Engineer: The target is a quercetin dioxygenase-like cupin family protein from Alphaproteobacteria, possibly a single domain of it.

Target sequence: MTERRRVDPIAAAAGLAEMEFRELASFNEGGVGVFWSEAGGPSPWEMHPACEEMLQVLEGEIEVEILPEDGGPGEKTVVSEGEFIVIPRRCWHRQRLLKRTKELYLTPGSSEHSMEEDPRG

Starting 69-residue minibinder: NREEEELTMAIRWALRYLRRQLLRILRAIENGDEEDDEEFPEEVQELMDDLARMVRFVLKQMKKLAEEQ

A model of the two together, with the target as the first chain:
Amino acid sequence: MTERRRVDPIAAAAGLAEMEFRELASFNEGGVGVFWSEAGGPSPWEMHPACEEMLQVLEGEIEVEILPEDGGPGEKTVVSEGEFIVIPRRCWHRQRLLKRTKELYLTPGSSEHSMEEDPRG
Amino acid sequence: NREEEELTMAIRWALRYLRRQLLRILRAIENGDEEDDEEFPEEVQELMDDLARMVRFVLKQMKKLAEEQ
């Protein structure tokens, strides 16, 4: 019987400095990681061309803005403690931490970043 | 100030992928056939292009940060 990998992400985040990212496991072509930070942001825009991304709020609260590929207005969604959001591939997105937040993320292997107001174009 | 904080966050945010991307490149090279010609396989080249874009993004923000100070 193959042993399963078990990780407690809250315990794994203990001892991290603010904005220190720790990868907990590989997953497909990407990975699962954790970080924490005080309220702040926005993050840079991010886009993953090949795969979806998942963000889960372990503690705290974030606002995620997702831009549709077709150039329409972005959608902002608040993700509260205990919840997660799945972000479609090829959609630019960014987040703001609305308060001190501990977040688990499942990110694809590749990522593009932008500081432009509208990264699509 | 606020712009400096945004640039710093952007740098840290982008750098979280660095180790993972390097390991993916290493793994792809180790799995590839060393008997190919001098060019990297397409998979490895794509991974290297992704890394270059990440580094370019980081350096751009670092340059802006240095100019603000």
């Amino acid at each position: 019987m193959t042993e399963r990998r078990r990780v407690d992400p809250i315990a794994a985040a203990a001892g991290l400095a603010e904005m220190e990212f720790r990868e907990l496991a590989s997953f497909n072509e990407g990975g699962v990681g954790v970080f924490w930070s005080e309220a702040g942001g926005p993050s840079p825009w991010e886009m993953h061309p090949a795969c979806e991304e998942m963000l889960q709020v372990l503690e705290g609260e974030i606002e995620v803005e997702i831009l549709p590929e077709d150039g329409g207005p972005g959608e902002k969604t608040v993700v509260s403690e205990g919840e997660f959001i799945v972000i479609p591939r090829r959609c630019w997105h960014r987040q703001r931490l609305l308060k001190r937040t501990k977040e688990l993320y499942l990110t694809p292997g590749s990522s593009e970043h932008s500081m432009e107001e509208d990264p699509r174009g | 100030n606020r712009e400096e904080e945004e640039l710093t966050m952007a740098i840290r945010w982008a750098l979280r992928y660095l180790r993972r991307q390097l390991l993916r490149i290493l793994r792809a090279i180790e799995n590839g056939d060393e008997e190919d010609d001098e060019e990297f396989p397409e998979e490895v080249q794509e991974l290297m292009d992704d890394l270059a874009r990440m580094v370019r993004f980081v350096l751009k923000q670092m340059k802006k940060l240095a100019e603000e100070q």

How does the binder sit?

Analyst: Helix 1 makes most of the contact, with W13 among target M19, F21, F35, S43, P44 and Q95. Helix 2 lays F57 against target H113, S114 and M115. All structures and binding effects here are computational predictions, not experimental measurements.

Engineer: Binder R24 salt-bridges target E29, hydrogen-bonds to the E29 and G109 backbone, and rests on G109. Is R24->Y a stronger or weaker binder?

Analyst: Neither; it is predicted about on par, so the parent stays. The binder shifts, and tyrosine lies against target G31, P108 and G109, hydrogen-bonding to the G31 and T107 backbone. That plausibly offsets the lost bridge.

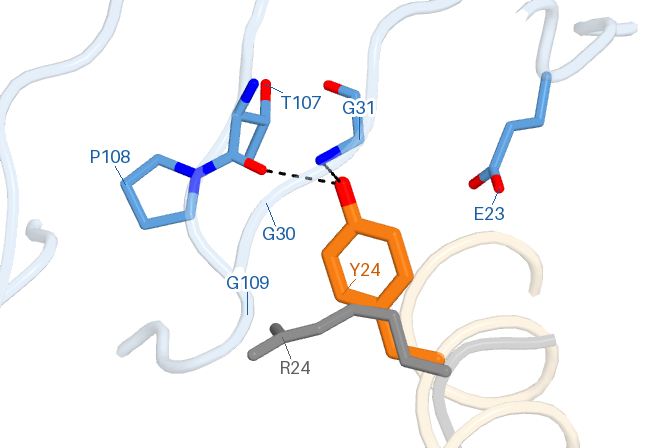
R24->Y near target G31, T107, P108 and G109, with the old side chain gray, the new one orange and target residues blue. Dashes in these pictures mark polar contacts in a single prediction; a bond that most other predictions lack is treated as absent in the text.

Engineer: Binder R16 touches target F21 and Y105 and bridges E46, while R20 bridges E23 and hydrogen-bonds to T107 and P108. What would you expect from R16->L with R20->N?

Analyst: Probably much weaker binding. No reliable complex emerges. Losing both salt bridges may contribute, but the mutations cannot be separated.

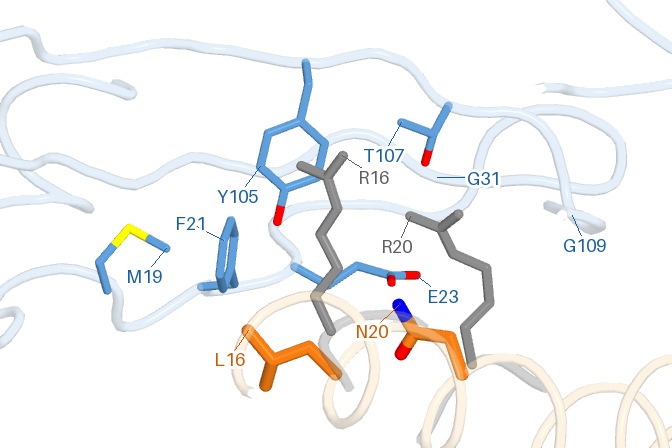
R16->L and R20->N on the parent's pose, near target F21, E23, Y105 and T107.

Engineer: Binder A10 sits against target P44 and M115. Does A10->F tighten or loosen the complex?

Analyst: It loosens the modelled complex. The ring also reaches target S43, but the binder moves, parting W13 from target F21 and R16 from target E46. The site seems short of room.

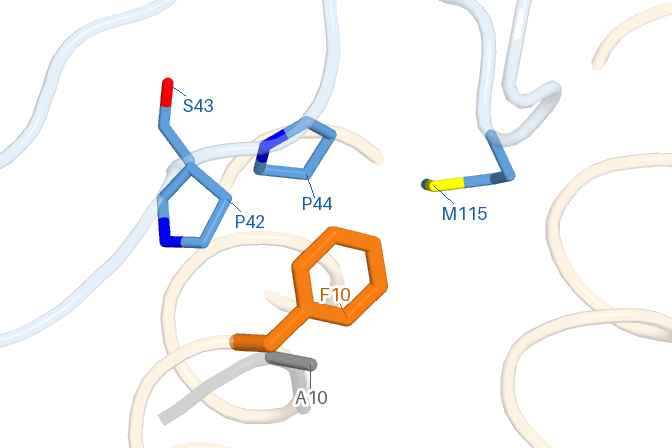
A10->F beside target S43, P44 and M115.

Engineer: Binder M9 touches target M19 and G41, and R12 also touches M19. With M9->L and R12->Y, is binding more or less avid?

Analyst: Far less avid, by prediction, with no dependable placement. Long, flexible side chains may fit around target M19 better, though either mutation could be responsible.

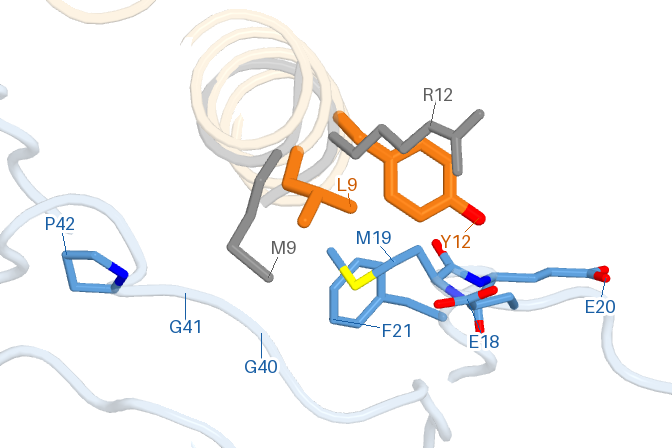
M9->L and R12->Y on the parent's pose, near target M19 and G41.

Engineer: Back at binder A10, against target P44 and M115, is A10->I stronger or weaker?

Analyst: Much weaker in the prediction, and its position is uncertain. Both larger residues lose here, suggesting that alanine lets the helix approach closely.

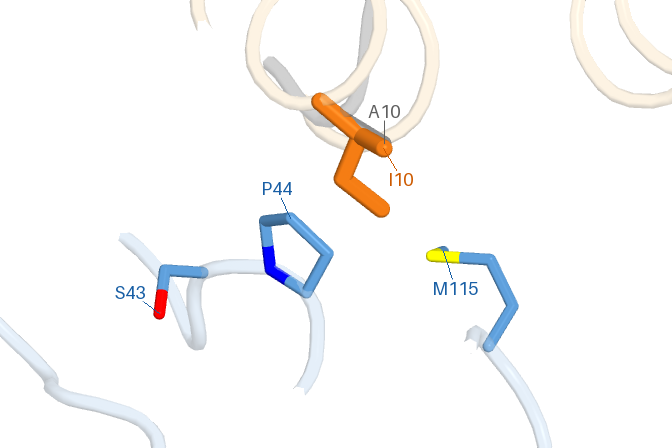
A10->I on the parent's pose, beside target P44 and M115.

Engineer: Binder R12 touches target M19, R27 has no steady contact, and F57 covers target H113 to M115. What should R12->Y, R27->Q and F57->Y do together?

Analyst: Probably weaken binding greatly. There is no trustworthy arrangement to inspect, so the cause stays open.

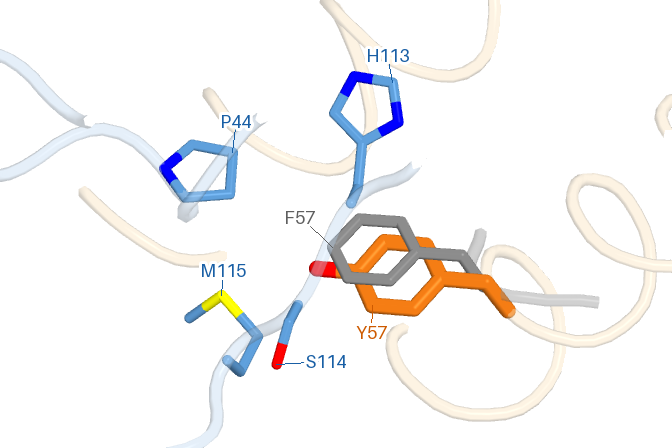
F57->Y from the triple variant on the parent's pose, near target H113, S114 and M115.

Engineer: Does F57->Y alone, on that same target stretch, tighten or loosen things?

Analyst: It greatly loosens the modelled complex, leaving no clear binding mode. The added hydroxyl may be crowded or buried without a partner, and could alone account for the preceding result.

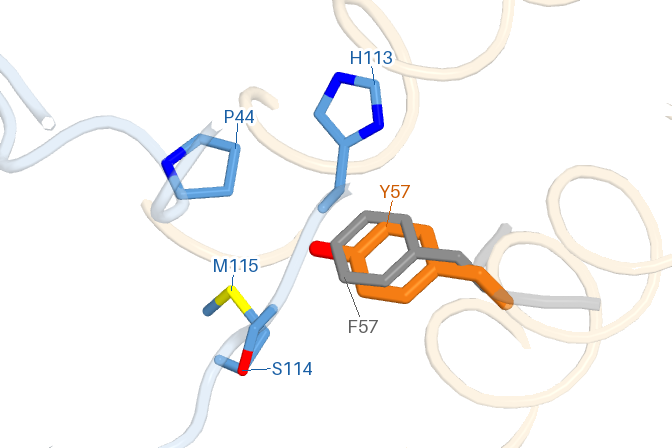
F57->Y on the parent's pose, near target P44, H113 and M115.

Engineer: Binder R53 salt-bridges target E112. Is R53->N together with F57->Y more or less avid?

Analyst: Far less avid in the model, again without a settled position. F57->Y does that unaided, so this says little about R53.

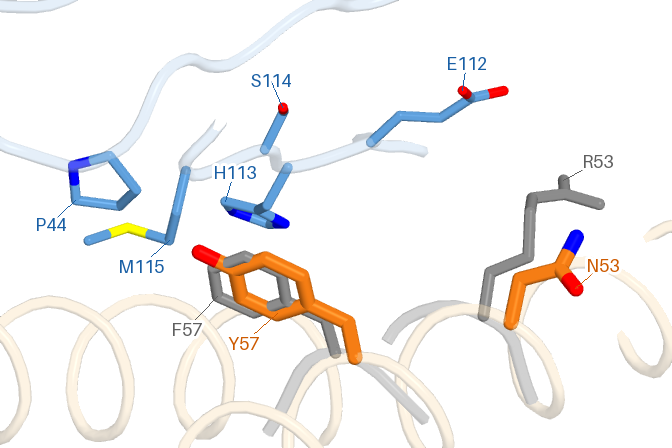
R53->N and F57->Y on the parent's pose, near target E112 to M115.

Engineer: Binder A14 touches target H113, R24 holds E29 and G109, and Q61 grazes M115. Is the A14->L, R24->G, Q61->M variant stronger or weaker?

Analyst: Predicted much weaker, with no convincing complex. Leucine might crowd target H113, and glycine tends to destabilize helices, but neither effect is isolated.

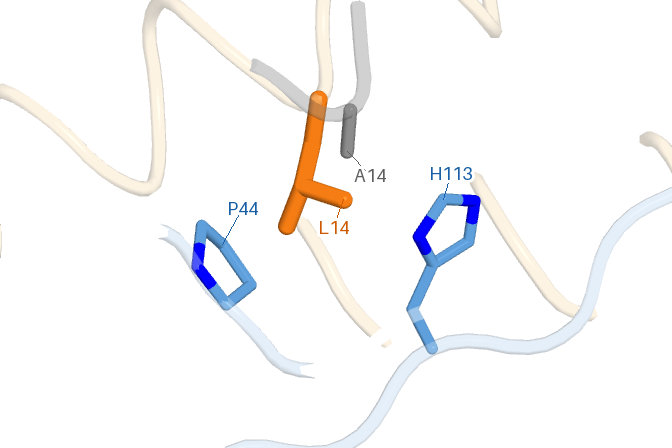
A14->L near target P44 and H113.

Engineer: Binder M54 has no steady target contact. What do you expect from M54->L?

Analyst: Probably stronger binding, and it becomes the parent. Leucine only brushes target H113, and binder R24 loses its hydrogen bond to the E29 backbone. The contacts don't explain the gain; better packing between the binder's helices is one possibility.

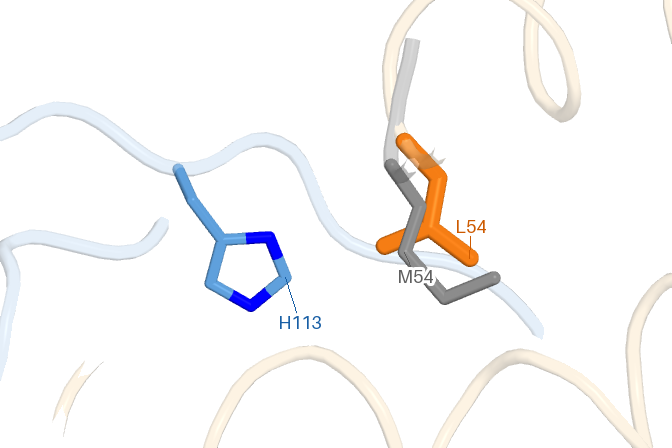
M54->L beside target H113.

Engineer: On this parent, F57 still covers target H113 to M115. Does F57->L tighten or loosen the complex?

Analyst: It loosens the computed complex greatly. Leucine touches the same residues, but the binder shifts, pulling M9 off target M19 and S43, and A10 off P44. Taken with tyrosine, this suggests the site wants a flat, nonpolar ring.

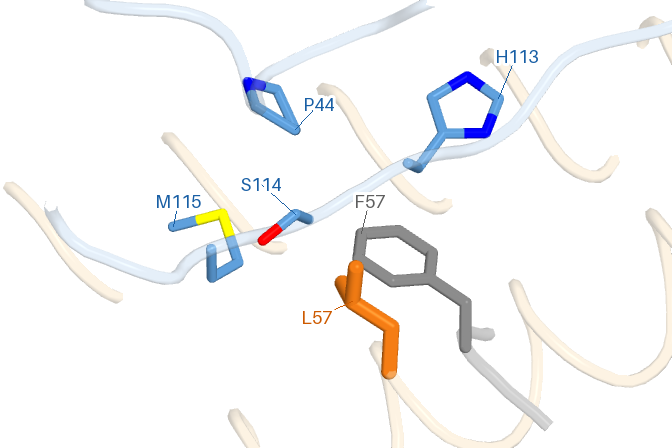
F57->L against target H113, S114 and M115.

Engineer: Binder M9 touches target M19, G41 and S43; Y17 hydrogen-bonds to E46 amid H48, T107 and H113; R24 bridges E29. Is M9->H, Y17->W, R24->K more or less avid?

Analyst: Far less avid, as predicted, and no pose is credible. Tryptophan may be too bulky there, or histidine too polar; the blame cannot be assigned.

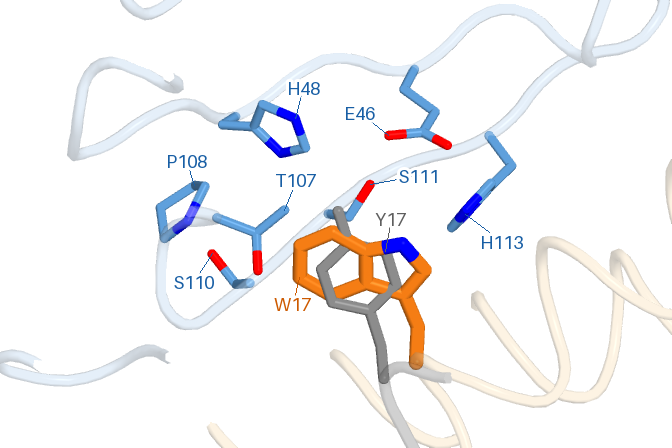
Y17->W near target E46, H48, T107 and H113.

Engineer: Binder R16, beside target F21 and Y105, bonds to target E46, as does Y17. Is R16->Q with Y17->L stronger or weaker?

Analyst: Stronger in the prediction, so both carry forward. The binder repositions, giving up those E46 bonds and M9's contacts with target M19, G41 and S43. Q16 lies along target M19 to F21 and hydrogen-bonds to F21's backbone, as binder R19 now does. L17 meets target F21 and H113. Together, the smaller side chains may let the helix settle against F21.

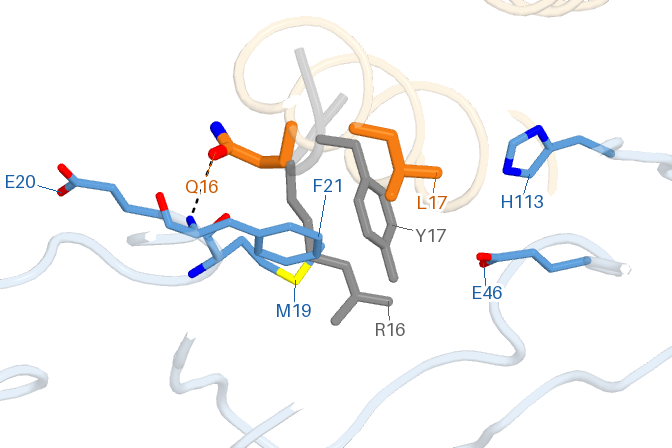
R16->Q and Y17->L near target M19, E20, F21, E46 and H113.

Engineer: Binder R12 touches target M19, and L17 touches F21 and H113. What should R12->L with L17->M do?

Analyst: Probably weaken binding greatly. L12 hardly reaches target M19, while M17 keeps H113 but trades F21 for E46. Either loss of nonpolar contact could matter.

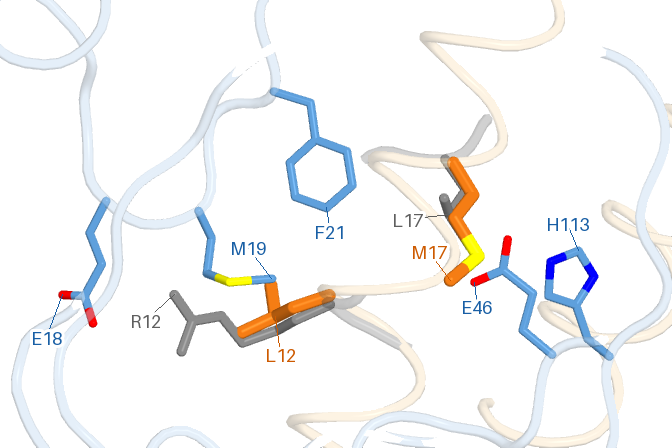
R12->L and L17->M near target M19, F21, E46 and H113.

Engineer: Binder R24 now bridges target E23 and hydrogen-bonds to the T107 and P108 backbone. E43 has no steady contact, and D50 touches target S110. Do R24->L, E43->K and D50->E tighten or loosen the complex?

Analyst: They loosen it in the model. L24 touches only target G109, and K43 finds no steady partner. E50 hydrogen-bonds to target S111 and binder R20 picks up E23, but these gains may not cover the loss of R24's bonds.

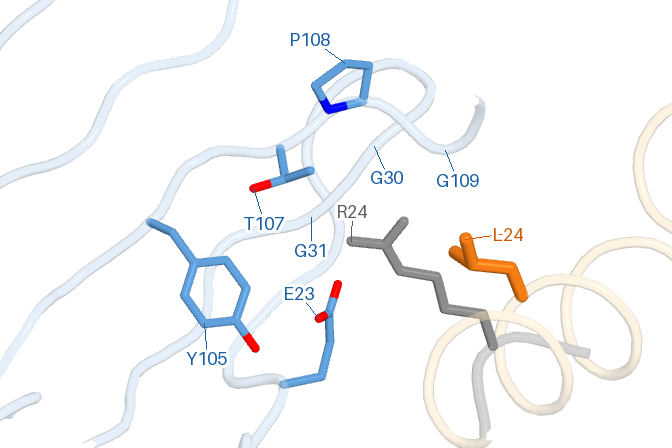
R24->L near target E23, T107, P108 and G109.

Engineer: Binder R19 hydrogen-bonds to target F21's backbone, R20 touches E23, Y105 and T107, and Q21 grazes G109. Is R19->K, R20->L, Q21->K more or less avid?

Analyst: More avid, by prediction, making it the parent. K19 keeps the backbone bond, L20 nestles against target F21, E23 and Y105, and K21 hydrogen-bonds to S111 and the G109 backbone. Binder M9 regains target M19 and G41, though R24 loses its backbone bonds. Leucine plausibly suits the aromatic patch and lysine the polar loop, but the credit is shared.

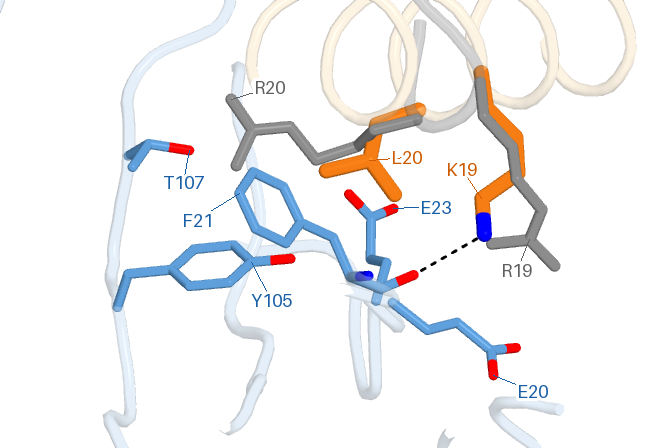
R19->K and R20->L near target F21, E23 and Y105.

Engineer: Binder R12 rests on target M19, and R53 skims S110 and S111. Is R12->G with R53->H stronger or weaker?

Analyst: Predicted weaker. Neither new residue keeps a steady contact. Glycine removes cover from target M19 and may also destabilize the helix, though histidine could contribute.

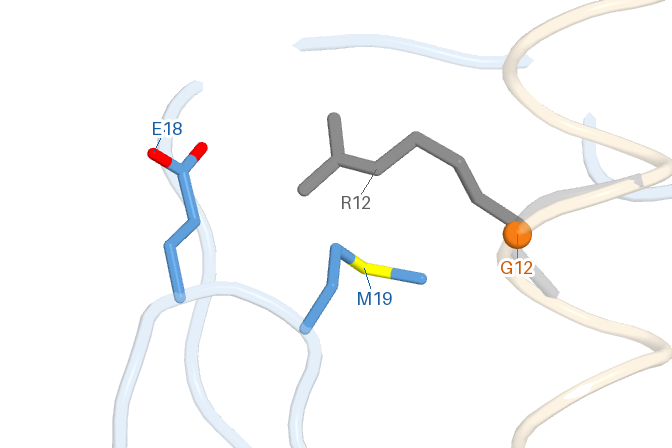
R12->G near target E18 and M19.

Engineer: Binder W13 fills its original site, R24 bridges target E23, and R53 skims S110 and S111. What do you expect from W13->Y, R24->L and R53->N?

Analyst: Probably far weaker binding. Y13 gains a hydrogen bond to target E46 but no longer reaches F35 or Q95. L24 loses the bridge, and N53 has no steady contact. An underfilled pocket is a plausible cause, but is not isolated.

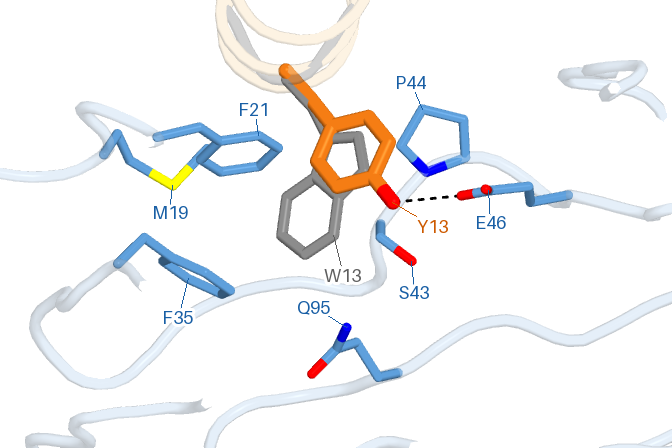
W13->Y among target M19, F21, F35, P44, E46 and Q95.

Engineer: Which design is best overall?

Analyst: The one carrying R16->Q, Y17->L, R19->K, R20->L, Q21->K and M54->L. It is predicted to bind far better than the start, with a confidently modelled interface.

Its sequence: NREEEELTMAIRWALQLLKLKLLRILRAIENGDEEDDEEFPEEVQELMDDLARLVRFVLKQMKKLAEEQ

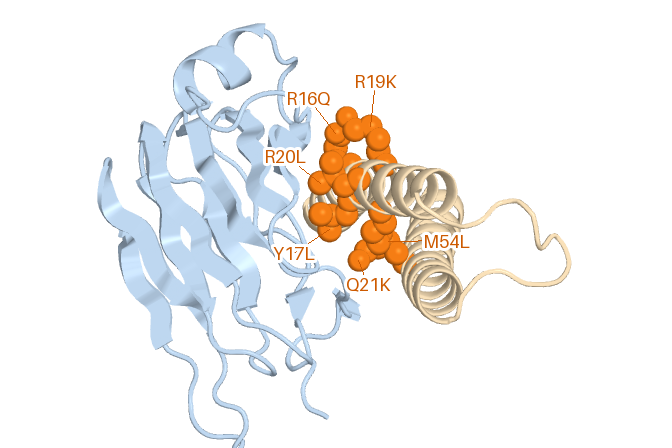
The final complex, with the target pale blue, the binder pale orange and the changed side chains as orange spheres.

Engineer: What does this target want from a binder?

Analyst: The predictions favor a nonpolar center: large W13 reaching target F35 and Q95, small A10 against P44, F57 and L54 at H113, and leucines at binder 17 and 20 around F21. Long side chains at binder 9 and 12 cover target M19. At the polar rim, Q16 and K19 bond to target F21's backbone, K21 to G109 and S111, and R24 and R27 pair with E23. Bonds to target E46 appear dispensable.

The predictions argue against bulk at binder 10 and against tyrosine or leucine at 57. Less certainly, since these mutations came in groups, they disfavor shrinking W13, replacing R12, or putting leucine or glycine at 24.